Scientist: The target is a SnoaL-like domain-containing protein from Acinetobacter.

Target sequence: MPTEIIGDSYLGKEILQQIQDWDQAVINKDIDQITDHCAEDVSMFDVSSQMNGIEEYKTEWYKFSPYFNENMMISRKDIKVYTSDDLAIVHCFSKVEHKALVGKIKMPWCRTTICMKKEDQNWRLIHQHISMPINLADGKAIVLKDEPKLKLLG

Starting minibinder sequence: GAHEEAISILEGLAEAVGKFDPDLGRQLQETAEIVQNSEAGDEVASNEAIRRLKPVIRALRPRLGISNPMSAEYIRQIILAIIRVIRLLLEAQQ

The two are predicted to dock like this:
């Protein structure tokens, strides 16, 4: 998994560890741990919803969590981390899939941006943006199955 | 070949679907066993498997409209995988 850190290498490694911990909390369906990684006023732009604050996040999480379980995987590719003092920005491609279906179906890659701020010695998520590209001519999603990069000639 | 690939996909689907819908997971496992206990090109077994897979698709389709969008895409990919199994089973009849 190619990873690029721009800024302090130590801070970048802390941020990557924080994202891994958050992903593990999501996989474990541990809403207390998930929200502990978030700022109280976190904002999220999900593929087709948006959330402001922990309570709105919990509401959306309960709609999603029945489909999530310990056999799910979160993959991240082309991770780029920017750090400056108490702020960090990470962008990558992300994918969620079930371990038993890896190699048998192709889940789409989403484009993900994560913004974090250090609050009281802890890195907390302040914003996450997850999207799929769309075809502007018809409004339909462009599904990134094999390669997370858009094809400009396709 | 197509027969073996269909079995592999069915077994993965049974496990994955079973985590959120145990009854559909059981139906997928039973279908996998029908195909697994048959030889490639067995039309009777293949047609029975296909007959069992169509209700699973119908049961999953409503989840596309109610679920969170990422869950809907997961369900959509599961449905497409079931359709692929149907195509593999038809291919194996030839």
């Amino acid at each position: 998994m190619p990873t690029e850190i721009i800024g302090d290498s130590y801070l970048g490694k802390e941020i990557l560890q924080q994202i891994q911990d958050w992903d593990q909390a999501v996989i474990n369906k541990d809403i207390d741990q998930i929200t502990d990684h978030c700022a109280e006023d976190v904002s999220m732009f999900d593929v087709s919803s948006q959330m402001n604050g922990i309570e709105e996040y919990k509401t959306e999480w309960y709609k999603f969590s029945p489909y999530f379980n310990e056999n799910m995987m979160i993959s991240r590719k082309d991770i780029k981390v920017y750090t400056s003092d108490d702020l960090a920005i990470v962008h990558c491609f992300s994918k969620v899939e079930h371990k038993a279906l890896v190699g048998k179906i192709k889940m789409p890659w989403c484009r993900t941006t994560i913004c974090m701020k250090k609050e009281d010695q802890n890195w907390r998520l302040i914003h996450q943006h997850i999207s799929m590209p769309i075809n502007l001519a018809d409004g339909k999603a462009i599904v990134l199955k094999d390669e997370p990069k858009l094809k400009l000639l396709g | 070949g197509a027969h073996e690939e269909a079995i592999s996909i069915l077994e993965g689907l049974a496990e994955a679907v079973g985590k959120f819908d145990p009854d559909l997971g059981r139906q997928l496992q039973e279908t996998a066993e029908i195909v697994q206990n048959s030889e490639a090109g067995d039309e009777v077994a293949s047609n029975e498997a296909i007959r069992r897979l169509k209700p699973v698709i119908r049961a999953l389709r409503p989840r596309l409209g109610i679920s969170n969008p990422m869950s809907a895409e997961y369900i959509r990919q599961i449905i497409l995988a079931i359709i692929r199994v149907i195509r593999l089973l038809l291919e194996a009849q030839q």

All structures and binding changes here are computed predictions, not laboratory measurements.

Does isoleucine in place of Asn68, in a binder loop, make a better binder?

Colleague: No, predicted binding is about the same, so the starting design remains our template. Asn68 touches the target's Phe64, and isoleucine also reaches Glu60 and Trp61. The binder shifts, however, making some contacts and breaking others, which may cancel out.

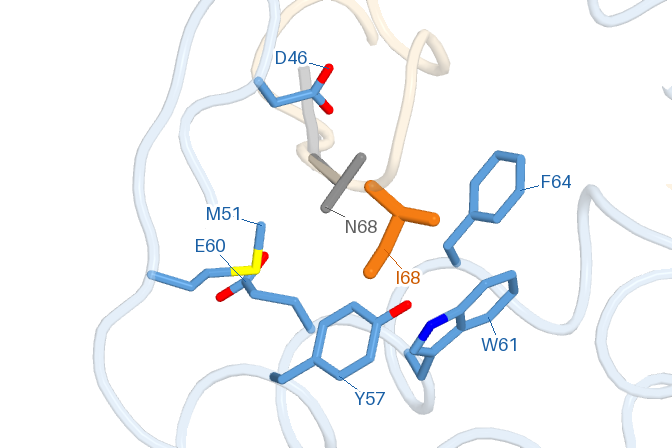
Isoleucine in place of Asn68 near target Glu60, Trp61 and Phe64, with the old binder overlaid on the new pose, the old side chain gray, the new orange and target residues blue. In every panel, a dashed line is a polar contact in that particular model; the text counts only contacts that most of the models share.

Scientist: Would leucine in place of Ile75, in helix 4, tighten or loosen the grip on the target?

Colleague: Neither, according to the prediction, and the template stays. Both side chains rest against the target's Tyr67, which seems to accept either shape of this hydrophobic group.

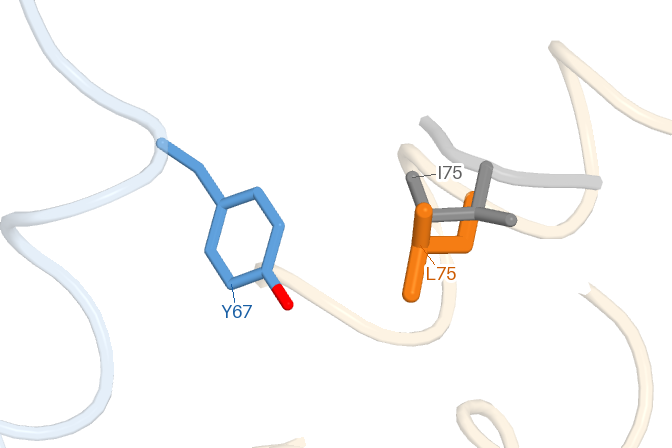
Leucine in place of Ile75, beside target Tyr67.

Scientist: Does valine in place of Ser71, in the same helix, make the association less stable?

Colleague: No, the modelled association becomes far more stable, and this candidate becomes the template. Serine lies against the target's Phe64 and Tyr67, whereas valine meets Tyr67 and Phe68. The binder's Arg63 also comes into contact with Tyr67. A small nonpolar side chain probably suits this aromatic patch better than a hydroxyl, which is costly to bury without a partner.

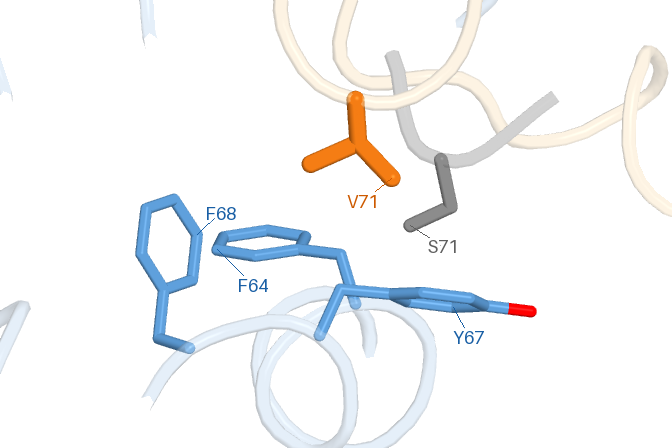
Valine in place of Ser71, among target Phe64, Tyr67 and Phe68.

Scientist: What does lysine in place of Arg63, in helix 3, do to affinity?

Colleague: It reduces predicted affinity, so arginine stays. Arginine both lies against the target's Tyr67 and hydrogen-bonds to it. Lysine keeps the charge but finds no lasting contact, suggesting that arginine's flat guanidinium group is useful in this template.

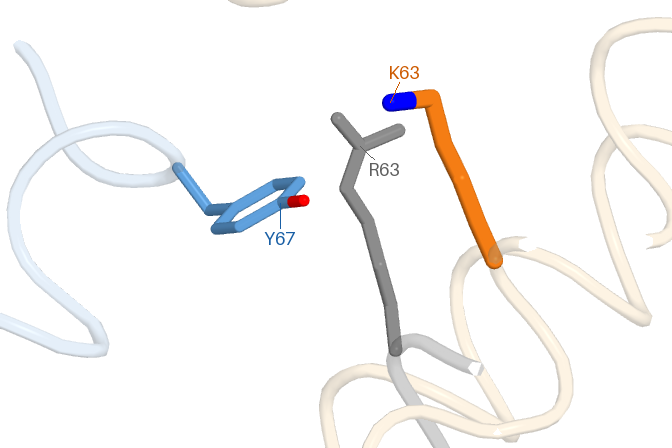
Lysine in place of Arg63, with target Tyr67.

Scientist: Does phenylalanine in place of Ser67, in the loop before helix 4, improve the binder?

Colleague: No, it is predicted to bind worse, and we keep serine. Ser67 hydrogen-bonds to the target's Ser49 and Glu60 and, backbone to backbone, to Val47. Phenylalanine trades these for a backbone bond to Ser48, and the binder's Met70 leaves target Cys110. A bulky ring probably fits poorly in this polar network.

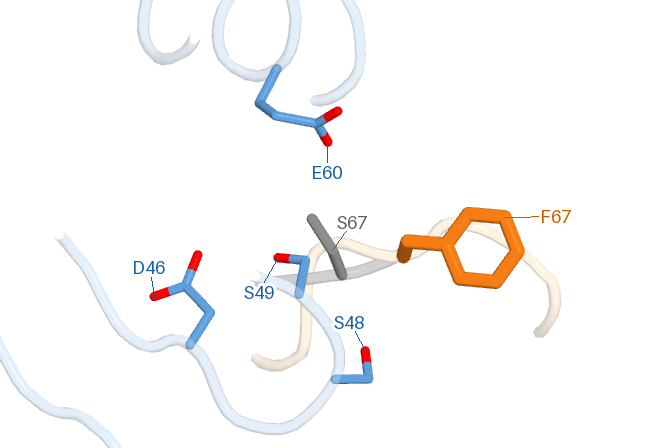
Phenylalanine in place of Ser67, near target Ser48, Ser49 and Glu60.

Scientist: Would tryptophan in place of Ile9, in helix 1, tighten or loosen the grip?

Colleague: Loosen it, in the prediction, so the mutation is dropped. Isoleucine only grazes the target's Lys104, while tryptophan lies against both Lys104 and Ile105. That added contact doesn't explain the loss.

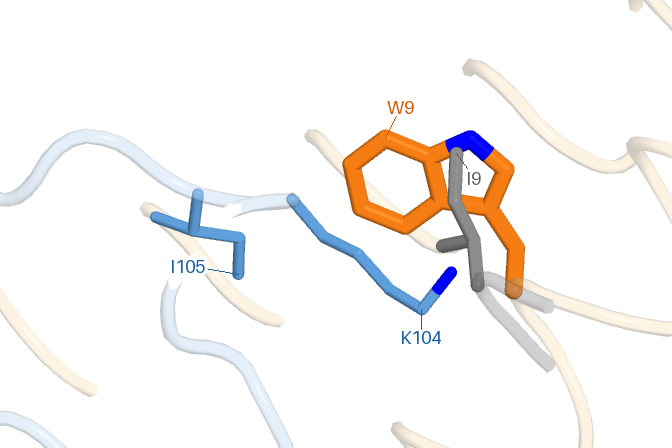
Tryptophan in place of Ile9, beside target Lys104 and Ile105.

Scientist: Does tyrosine in place of Pro69, in helix 4, destabilize the association?

Colleague: No, computed stability rises, and this is the new template. Proline touches the target's Asp46, Val47 and Ile130. Tyrosine keeps Val47, reaches Cys110 and Met132, and makes a backbone hydrogen bond to Asp46. The neighboring binder loop gains contacts too. Proline has no backbone NH to donate, so supplying one may be part of the benefit.

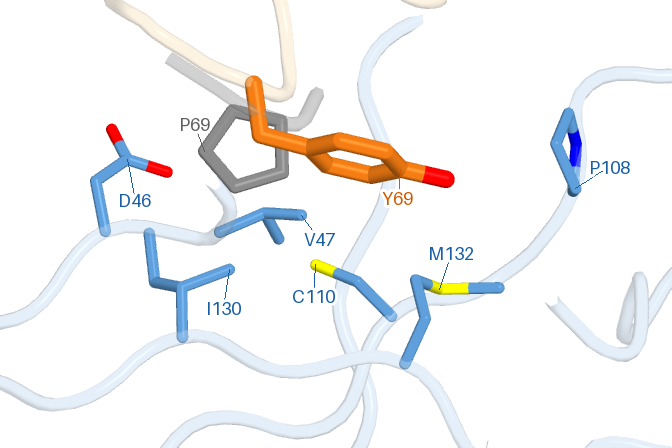
Tyrosine in place of Pro69, among target Asp46, Val47, Cys110, Ile130 and Met132.

Scientist: How does phenylalanine in place of Arg63, in helix 3, affect affinity?

Colleague: Predicted affinity falls sharply, so the template is unchanged. Either residue touches the target's Tyr67. Elsewhere, the binder's Ile66 loses Tyr67, and its Tyr69 and Met70 exchange some target partners. That rearrangement may contribute, though it doesn't clearly account for so large a drop.

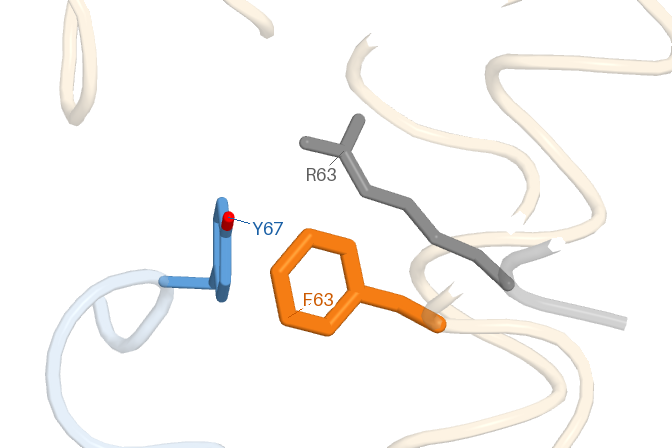
Phenylalanine in place of Arg63, beside target Tyr67.

Scientist: Does phenylalanine in place of Gly12, in helix 1, make a better binder?

Colleague: No, a far worse one by prediction, and glycine stays. Glycine just brushes the target's Ala100, Leu101 and Lys104. The ring reaches His98 and Ala100, but the binder's Ser8, Leu13 and Glu15 lose their respective contacts with Lys104, Leu101 and Ala100. The bulk probably keeps the helix from seating closely.

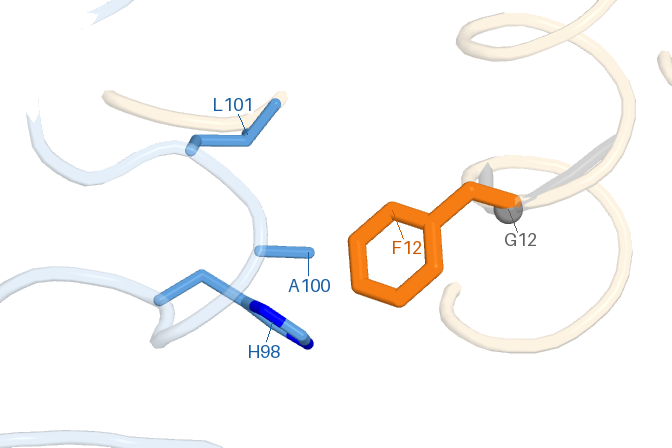
Phenylalanine in place of Gly12 near target His98, Ala100 and Leu101, with the old binder overlaid on the new pose.

Scientist: Would aspartate in place of Lys19, also in helix 1, strengthen or weaken the hold?

Colleague: It is expected to strengthen it, and this candidate takes over as template. Lysine touches the target's Asn69 and forms a salt bridge with Glu70. Aspartate instead hydrogen-bonds to Asn69, Asn71 and His98. A short acceptor among these donors is plausibly worth more than a salt bridge on a long, flexible side chain.

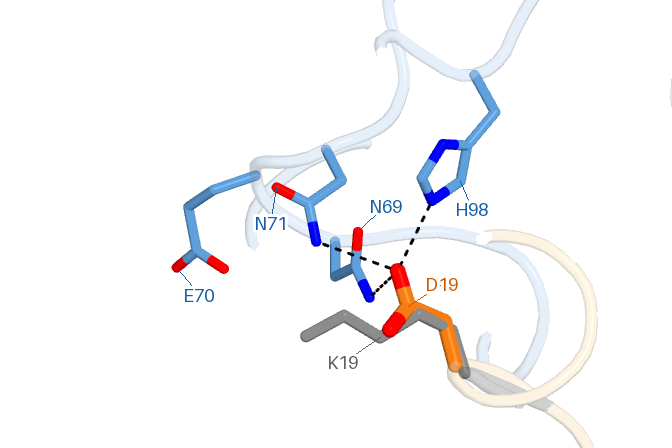
Aspartate in place of Lys19, near target Asn69, Glu70, Asn71 and His98.

Scientist: Does glutamate in place of Gln77, in helix 4, make the complex less stable?

Colleague: Yes, the modelled complex is less stable, so we keep glutamine. Both sit against the target's Met107 and Pro108, and the hydrogen bond to Lys145 becomes a salt bridge. That pairing may not repay the cost of stripping water from a charge beside nonpolar residues.

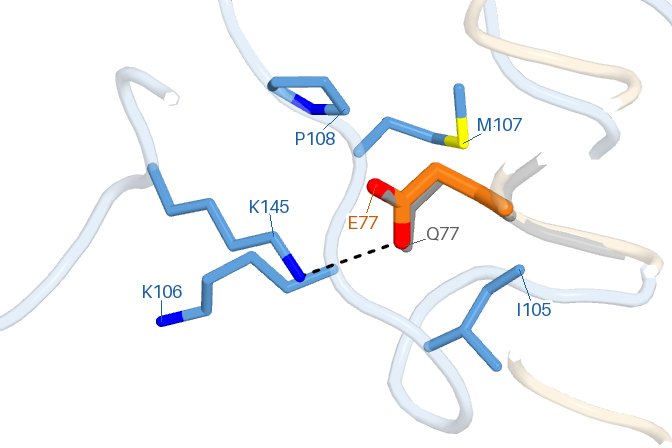
Glutamate in place of Gln77, near target Met107, Pro108 and Lys145.

Scientist: What does valine in place of Ile66, in the loop before helix 4, do to affinity?

Colleague: It leaves predicted affinity about where it is, and the template stands. Isoleucine spans the target's Phe64 and Tyr67, while the shorter valine reaches only Phe64. This position's contact with Tyr67 appears dispensable.

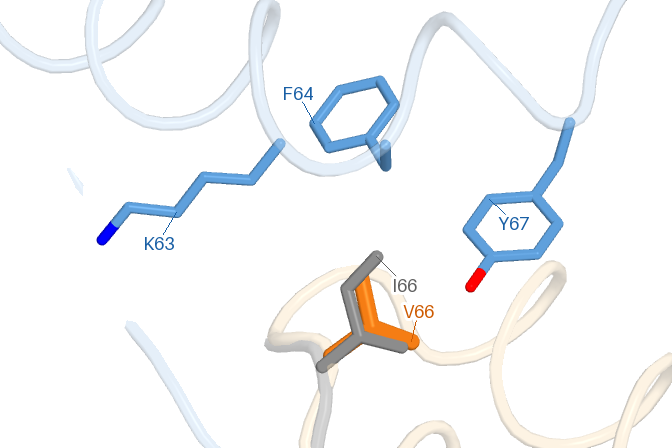
Valine in place of Ile66, near target Phe64 and Tyr67.

Scientist: Is the binder better with histidine in place of Asn68, in that same loop?

Colleague: No, computed binding is much the same, so asparagine remains. Histidine adds the target's Trp61 to the existing Phe64 contact, while the binder's Ala81 loses target Ile105. As with isoleucine here, reaching Trp61 brings no evident net gain.

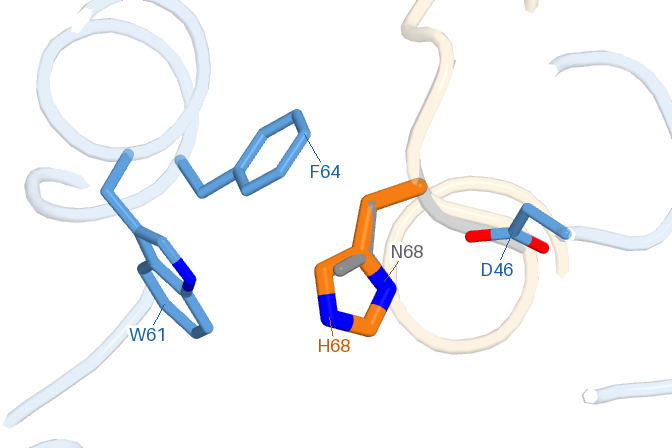
Histidine in place of Asn68, near target Trp61 and Phe64.

Scientist: Would arginine in place of Glu73, in helix 4, tighten or loosen the grip?

Colleague: The predicted grip loosens, and glutamate stays. Both touch the target's Pro108, and the binder's Gln77 even gains a hydrogen bond to the backbone of target Lys106. The charge reversal might matter, but the contacts leave the loss unexplained.

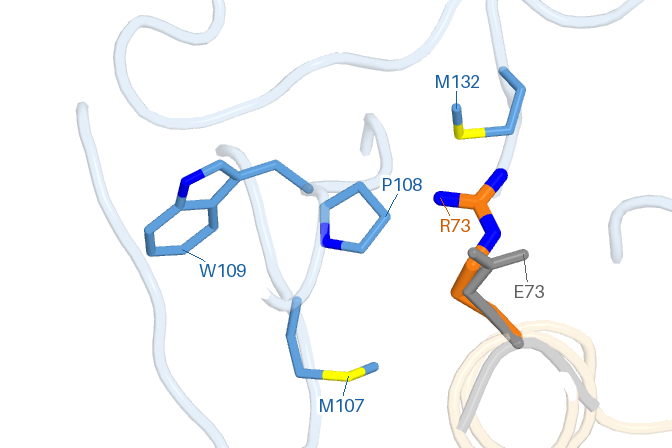
Arginine in place of Glu73, near target Met107, Pro108 and Trp109.

Scientist: Does phenylalanine in place of Tyr69, in helix 4, make the association less stable?

Colleague: Yes, it is predicted to be less stable, so we retain tyrosine. Phenylalanine preserves the backbone bond to the target's Asp46 and the contacts with Val47, Cys110 and Met132, adding Ile130 and Ser131. Nothing local explains the decline, although the binder's Arg63 no longer rests against target Tyr67.

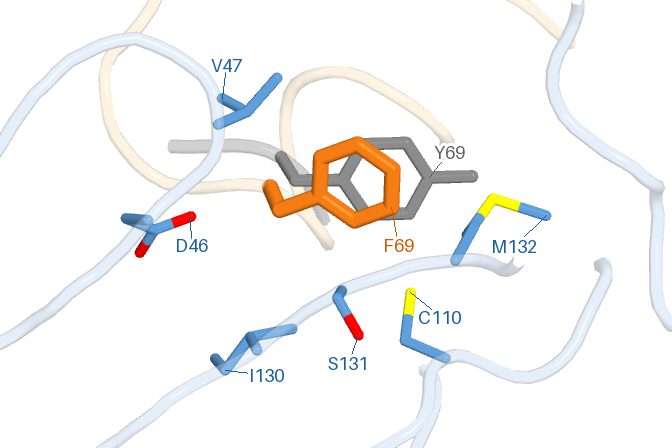
Phenylalanine in place of Tyr69, among target Asp46, Val47, Cys110, Ile130 and Met132.

Scientist: On the current template, what does lysine in place of Arg63, in helix 3, do to affinity?

Colleague: This time predicted affinity is about unchanged, and arginine is kept. Lysine gives up the hydrogen bond and close contact with the target's Tyr67, only skimming it. The same mutation hurts the earlier template, so its cost may depend on the rest of the interface.

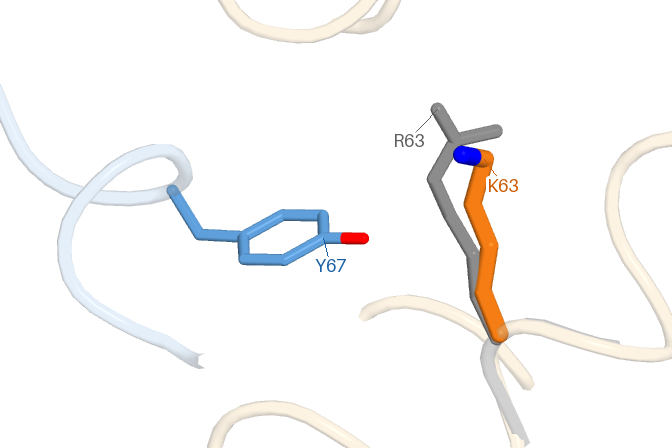
Lysine in place of Arg63, near target Tyr67.

Scientist: Does isoleucine in place of Tyr69, in helix 4, make a better binder?

Colleague: No, it is modelled as about equal, so tyrosine stays. Isoleucine keeps the backbone bond to the target's Asp46, touches Val47, Cys110 and Met132 as before, and adds Ile130. Neither a ring nor a hydroxyl seems essential, so the missing hydroxyl alone is a poor explanation for the phenylalanine result.

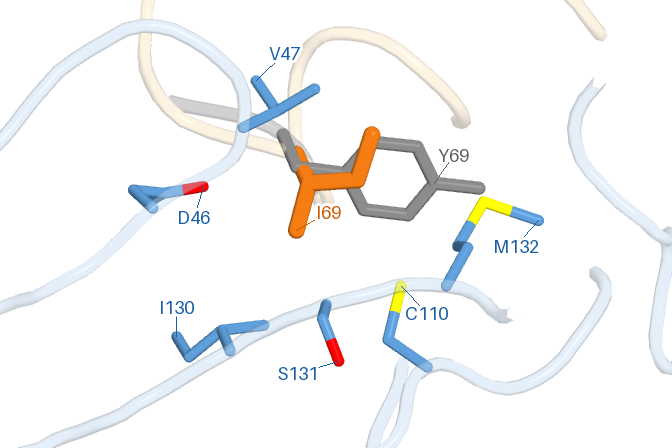
Isoleucine in place of Tyr69, among target Asp46, Val47, Cys110, Ile130 and Met132.

Scientist: Would glutamate in place of Gly12, in helix 1, tighten or loosen the hold?

Colleague: It loosens the predicted hold greatly and is not carried forward. Where glycine makes only faint contact, glutamate forms a salt bridge with the target's Lys104. But the binder's Ser8 loses its backbone hydrogen bond to that lysine, Glu15 leaves target His98, and Asp19 loses its bond to target Asn69. As with phenylalanine, there seems to be too little room.

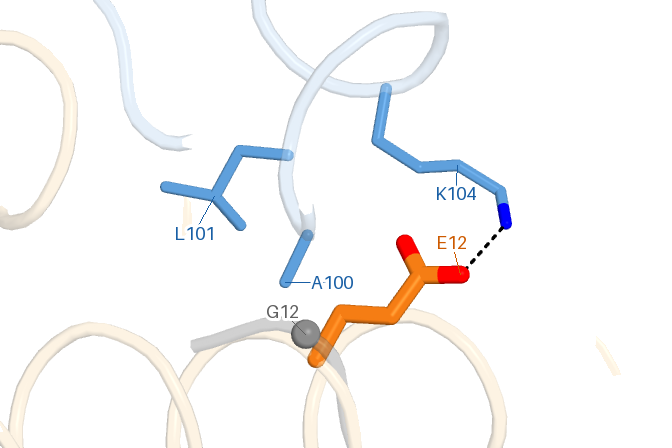
Glutamate in place of Gly12, near target Ala100, Leu101 and Lys104.

Scientist: Which candidate is best overall?

Colleague: The one with valine in place of Ser71, tyrosine in place of Pro69 and aspartate in place of Lys19. It is predicted to bind far better than the start, and its interface is modelled with confidence.

Its sequence: GAHEEAISILEGLAEAVGDFDPDLGRQLQETAEIVQNSEAGDEVASNEAIRRLKPVIRALRPRLGISNYMVAEYIRQIILAIIRVIRLLLEAQQ

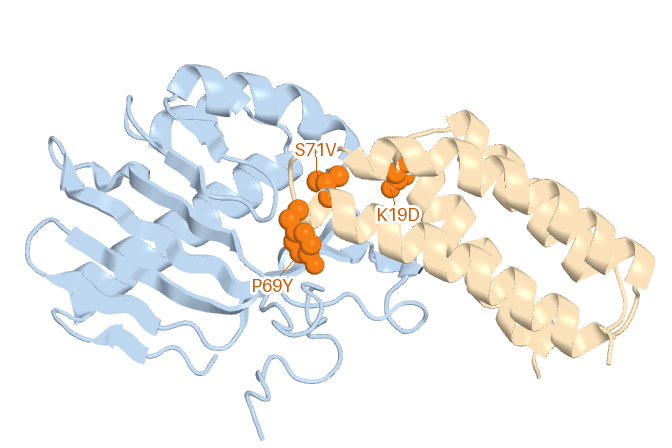
The whole final complex, with the target pale blue, the binder pale orange and the mutated side chains Asp19, Tyr69 and Val71 as orange spheres.

Scientist: So what does this target want from a binder?

Colleague: The predictions favor nonpolar cover for the target's Phe64, Tyr67 and Phe68, above all from valine at binder position 71, with some latitude among aliphatic residues at 66 and 75. Arginine is the safest choice at 63. At binder position 69 they favor tyrosine or isoleucine, lying against target Val47, Cys110 and Met132 with a backbone bond to Asp46. The binder's Met70 and Tyr74 also make broad contact, though neither is varied here.

For polar contacts, they favor the binder's Asp19 facing target Asn69, Asn71 and His98, a small serine at 67, and neutral glutamine at 77. Glycine at 12 appears to let helix 1 sit close.

The changes to avoid, by these predictions, are large side chains at 12, phenylalanine at 63, 67 or 69, tryptophan at 9, arginine at 73 and glutamate at 77. On this surface, an extra contact or salt bridge does not by itself mean tighter predicted binding.